Antibody substitutions against an SRPBCC family protein

The target is an SRPBCC family protein from Gammaproteobacteria (residues unprefixed): MTQRLQICETLPLPIDVAFARLADHQRLGAALGVPVKRTRDGEGDVNGLGSVRTIGFRPLEVDETITRFDPPSRIDYRISRGSPLRDHRASIIFSANGNATEVTWNIEFDTTPRLLGPVVNRALGLGLRHALRKIGRSA

The starting antibody Fv (heavy chain H:, light chain L:, each numbered sequentially) is: VH: EVQLQQSGPELVKPGASVKMSCKASGYDFEDTFVHWNKQSHGKSLEWIGYIYPDYGLEGYNHKFKGKATLTVDKSSSTAYMDVRTLTSEDSAVYYCGRTVSGRKKYWGQGTTLTVSS VL: DVLMTQTPLSLPVSLGDQASISCRSSQTLQSYNVKRYVEWYLQKPGQSPKLLIYKNSNRASGVPDRFSGSGSGTDFTLKISRVEAEDLGVYYCFQFLNSGATFGGGTKLEIK

Co-folded model of the target and the binder:
């Protein structure tokens, strides 16, 4: 059963700032409270299209690859190695609202066993919403 | 060693379509982007688009939307580009290419397309 | 679309000369607090392009140290300190921004 998660937050940041903070793999990792390093540079931008971020510690590392990078409006990514999640894909969509930015984070995935899906969905939703609020409050 | 082998030259009539190939070896085909570029005789390069073989994710230069279609066959590690409704302006050398970690970029040898009455 | 304007279009040189090629983008490549980089390619006659410089100034694997790149914002430069015969060909600058990647028009480095 495919899990779908959508997180919507308004950040008190101009859209180009919001985009830059969420595009920065290391900054995103800090907001999530997990170690993150860029293990492959992207095309044209080091955090951009085709960049890979490695999350966590050995032996529990997960790779995510940026599959769309459209400043200032959209970032897509997927888990490309090391995760128990199947068919994972995600998008982060940015929309200006005056001097603030509405961020919509969409994530889809499957799990084995299927009963773990709702648990992972809830945990991920809480963690990402917290990270977005933290990114919005940073100077 | 990474290699990108492109299909041979094509001579086609206006209005037809052509499908050219780019076969990869020496790397994980599914975990990298394949870019396509056009070079008309005596002119600069134009970027056409990319395809990410896993899930067939693709992006196009707006000039080539509807003109070029990018696909992959993962079982043969081959990327394809289909160019439709050919005119003489489509006559060019077409290159496939990709980036390898460590800041190496590889290009195929090019496929020459000639559109002639 | 980001336009990349190269100058000169043709650069005749003698072997051993210094050469300098300019590339100007129609908009800053540091848009949206996201830093973008220029790449430089050399295409020799009858060959596909080969990467020389990435991230504005880093030499690609196997590229001699007589090649150097510099610049930021809208203005980027490729320099060759001492031109050798193997350096002859057409040079292109390149940027990748969203689905709007663009090459410069090219600079032909040739013996005068």

The binding outcomes here are computed from the interfaces of predicted structures, with nothing measured.

1. What does H:D31→Y do to complex formation? It is predicted to disfavour it, so the starting design remains the incumbent. An aromatic ring replaces an acid in CDR-H1, but neither design docks reliably enough for contacts to explain the loss.

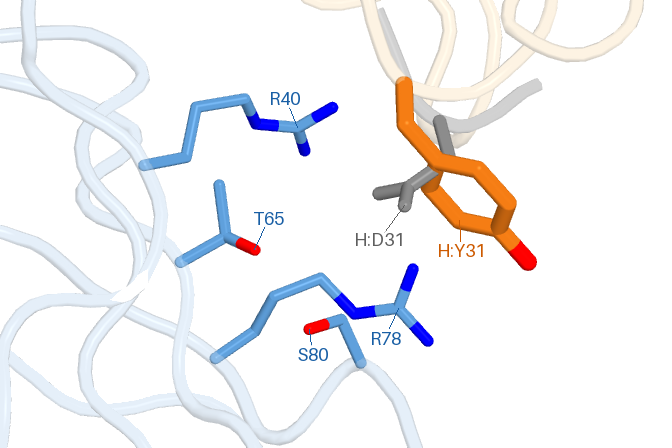
H:D31→Y is shown with the old side chain gray, the new one orange, and target R40, T65, R78 and S80 blue. In every panel, a dashed line is a polar contact in that particular model; the discussion ignores those that don't recur across predictions.

2. With H:D54→R, is binding tightened or loosened? Greatly tightened, by the prediction, and this variant becomes the incumbent. The charge reversal in CDR-H2 gives the antibody a credible placement, although the arginine makes no consistent target contact. Removing a negative charge that faces an acid-rich site may help, but that is an inference.

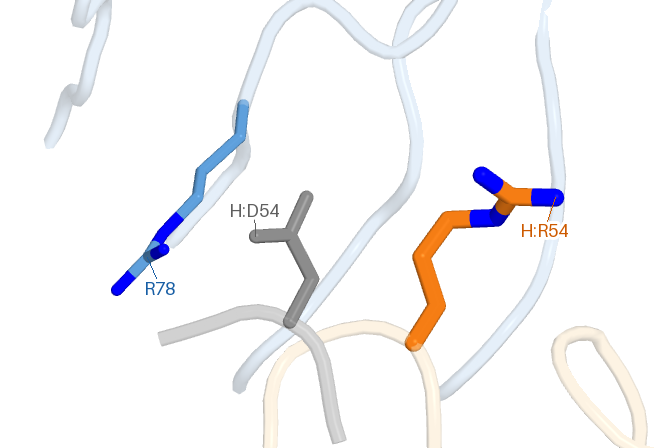
H:D54→R is shown with target R78.

3. Suppose H:F33→E were present: would the antibody be a poorer binder? Yes, a far poorer one is predicted. The CDR-H1 phenylalanine rests against L49 and G50, whereas the glutamate variant has no reliable placement. A charged group probably suits this nonpolar patch badly.

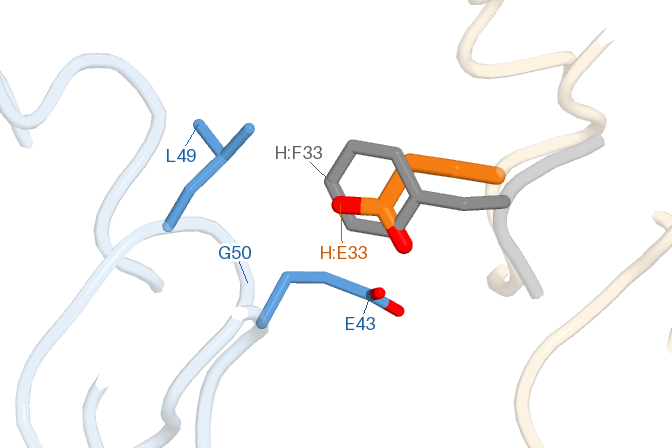
H:F33→E is laid onto the incumbent's pose, with target E43, L49 and G50.

4. Is the L:F96→L variant a better binder than the incumbent? No, it is predicted to be poorer. The CDR-L3 ring lies against E43, G44 and L49, while leucine reaches only E43. Both side chains are hydrophobic, so size and shape seem to matter here.

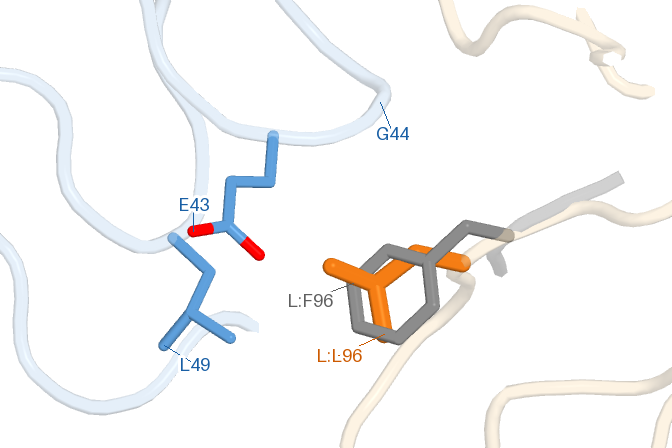
L:F96→L is shown with target E43, G44 and L49.

5. Weaker or stronger: the binder with H:H35→Y? Neither, as modelled, so the incumbent stays. In CDR-H1, histidine only grazes E43, while tyrosine presses against it. E43 also gains a hydrogen bond from H:T99 and a salt bridge with H:K105, but now lies near the acidic L:E39. That repulsion may cancel the gains.

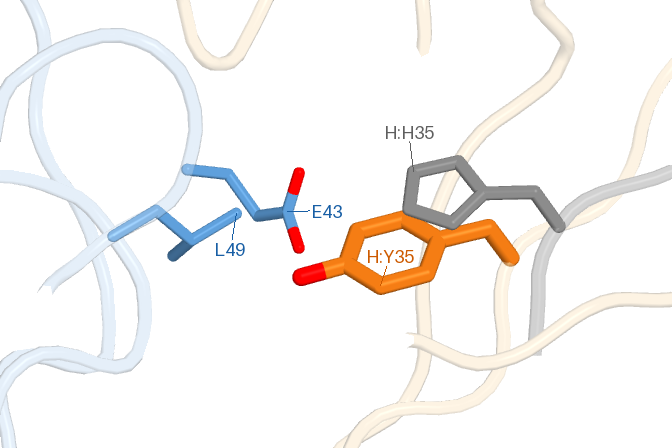
H:H35→Y is shown with target E43 and L49.

6. How does binding shift, if at all, with H:F33→T and H:Y50→T? Predicted binding shifts sharply downward. Both rings, in CDR-H1 and CDR-H2 respectively, contact L49, and H:F33 also meets G50. With two small threonines, no convincing complex emerges. Lost aromatic cover over L49 is a likely cause, though the two effects cannot be separated.

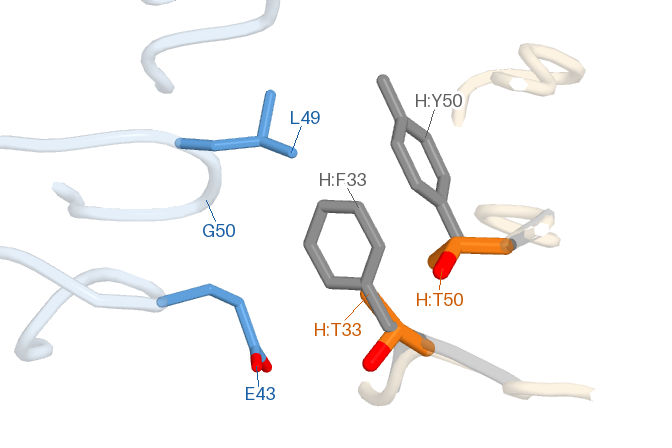
H:F33→T and H:Y50→T are laid onto the incumbent's pose, with target E43, L49 and G50.

7. What do H:L57→F and L:F96→Y together do to complex formation? They are predicted to disfavour it strongly. In the incumbent, H:L57 of CDR-H2 sits against T67, and L:F96 against E43, G44 and L49. The variant cannot be placed with confidence. The bulkier ring or the added hydroxyl might crowd the interface, but neither can be singled out.

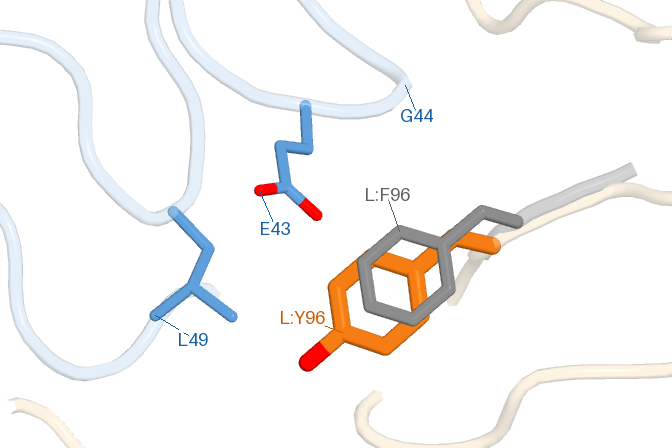
L:F96→Y is shown with target E43, G44 and L49.

8. With H:L57→Q and H:T99→S, is binding tightened or loosened? Tightened, as computed, and both substitutions carry forward. Glutamine keeps leucine's packing against T67 and adds a hydrogen bond to it. In CDR-H3, serine hydrogen-bonds to E43, which threonine only brushes. Elsewhere, H:D31 gains a salt bridge with R40, H:F33 reaches T65, and H:R54 meets S80. Better polar pairing plausibly helps, though the credit belongs to the pair.

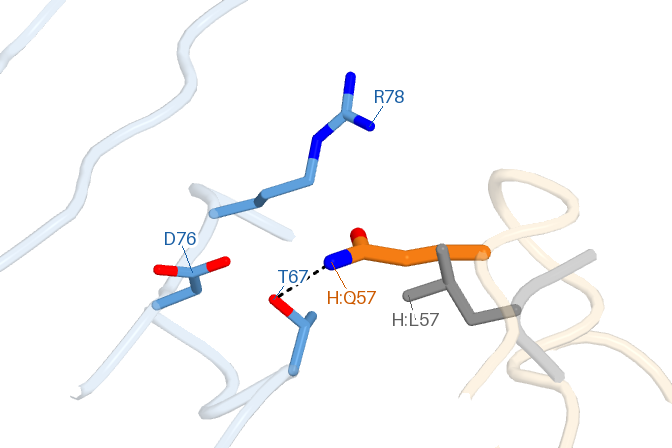
H:L57→Q is shown with target T67, D76 and R78.

9. Suppose L:S99→W were present: would binding be poorer? No, it is expected to be about as good, and the incumbent stays. The CDR-L3 serine hardly reaches D70, whereas tryptophan leans on it, and L:V34 gains contact with D45. Nonpolar contact with these acidic residues apparently adds little.

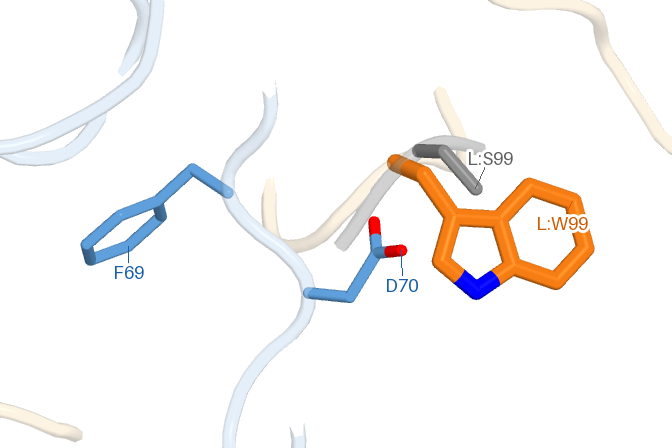
L:S99→W is shown with target F69 and D70.

10. Does the variant with H:T32→S and H:K104→E bind better than the incumbent? No, they are predicted to be on par, and neither substitution is kept. H:T32 in CDR-H1 skims R40, and H:K104 in CDR-H3 skims E43; their replacements make no lasting contact. H:K105 gains a salt bridge with E43, perhaps compensating for the charge reversal next door.

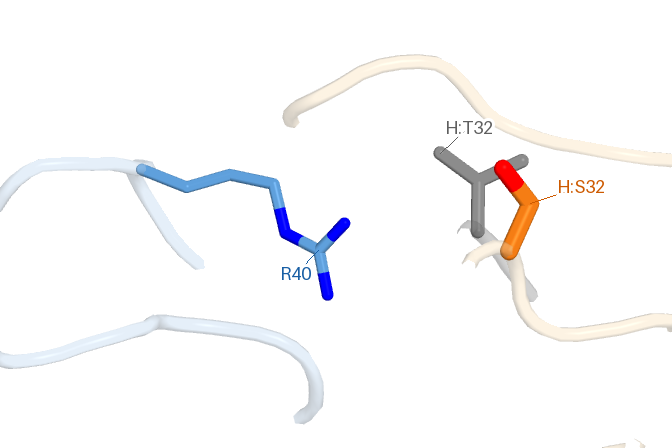
H:T32→S is shown with target R40.

11. Weaker or stronger: the binder with H:F33→E and H:S101→R? Much weaker, by the prediction. The incumbent's H:F33 covers L49, G50 and T65, while H:S101 in CDR-H3 lightly touches R40 and D41. The variant has no dependable docking. H:F33→E alone has a similar effect in variant 3, so it probably suffices here, leaving the arginine's role unknown.

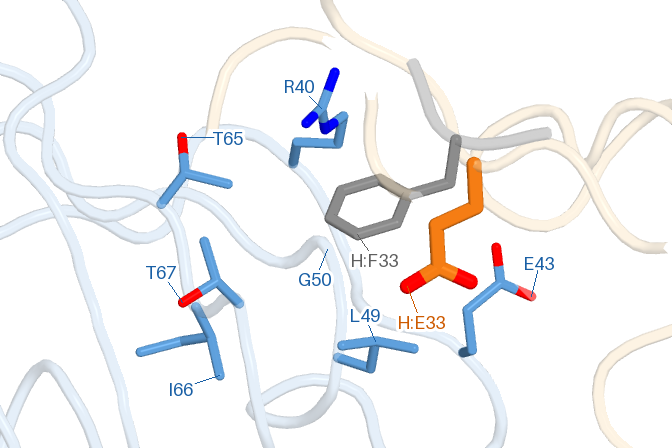
H:F33→E is laid onto the incumbent's pose, with target residues including L49, G50 and T65.

12. How does binding shift, if at all, with L:S31→G? Modelled binding shifts upward, making this variant the incumbent. Neither residue at this CDR-L1 position holds a target contact, but H:G102 gains a backbone-to-backbone hydrogen bond with D41. Glycine's flexibility may let the loops settle differently, though local contacts do not explain the gain.

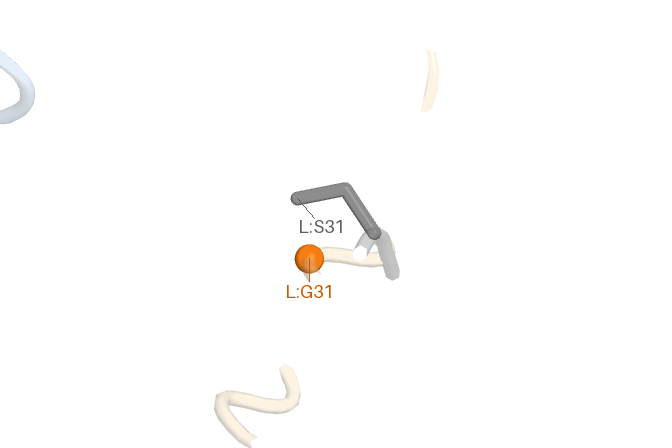
L:S31→G is shown, with no target residue near enough to draw.

13. What does H:D31→Y do to complex formation in this incumbent? It is again predicted to disfavour it. Tyrosine keeps the backbone hydrogen bond to R40 and lies against S80 and R81, but forfeits aspartate's salt bridge with R40. The hydrogen bonds from H:H35 to E43 and from H:G102 to D41 also disappear. The new packing seems not to repay these polar losses.

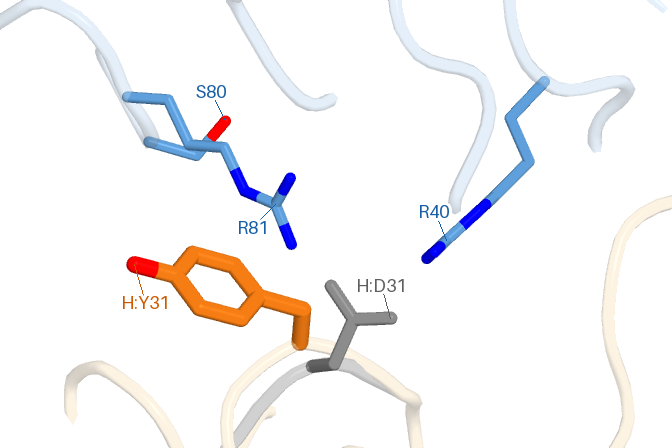
H:D31→Y is shown with target R40, S80 and R81.

14. With H:S101→P, is binding tightened or loosened? Loosened, as modelled, so serine stays. Serine only grazes R40, D41 and G42, while proline rests on R40. However, H:G102 loses its backbone bond with D41, and H:K104 loses a salt bridge it has with E43 in the incumbent. Proline's rigid ring probably constrains CDR-H3 unfavourably.

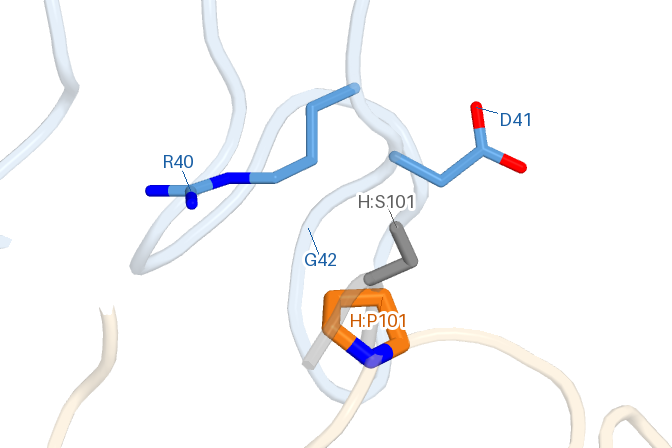
H:S101→P is shown with target R40, D41 and G42.

The best design overall carries H:D54→R, H:L57→Q, H:T99→S and L:S31→G. It is predicted to bind far better than the start, with moderate confidence in its interface.

Its sequence is: VH: EVQLQQSGPELVKPGASVKMSCKASGYDFEDTFVHWNKQSHGKSLEWIGYIYPRYGQEGYNHKFKGKATLTVDKSSSTAYMDVRTLTSEDSAVYYCGRSVSGRKKYWGQGTTLTVSS VL: DVLMTQTPLSLPVSLGDQASISCRSSQTLQGYNVKRYVEWYLQKPGQSPKLLIYKNSNRASGVPDRFSGSGSGTDFTLKISRVEAEDLGVYYCFQFLNSGATFGGGTKLEIK

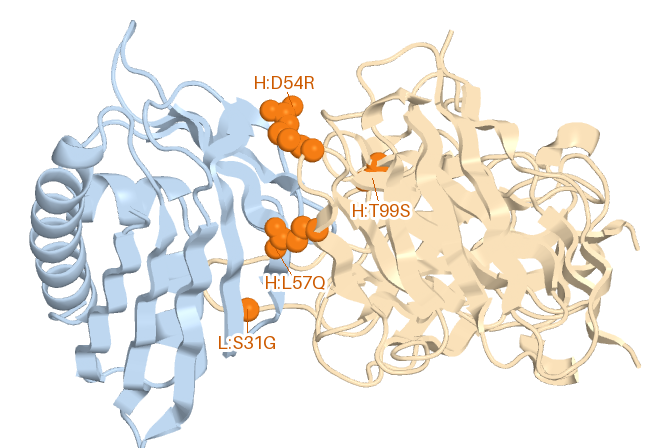
The final complex is shown with the target pale blue, the binder pale orange, and side chains that differ from the start as orange spheres.

What does this target want from a binder? The predictions favour aromatic rings around L49, supplied by H:F33, H:Y50 and L:F96. Around them, they favour matched polar partners: acidic H:D31 for R40, the amide of H:Q57 for T67, and H:H35, H:S99 and basic H:K104 for E43, although H:H35 and H:K104 tolerate replacement in earlier incumbents. They also prefer H:R54, which ends up hydrogen-bonded to the backbone of S80, a flexible L:G31, and a CDR-H3 backbone free to pair with D41. They argue against trading the rings around L49 for charged or smaller residues, giving up the R40 salt bridge, or replacing H:S101 with proline. Extra bulk against E43 or D70 brings no predicted benefit.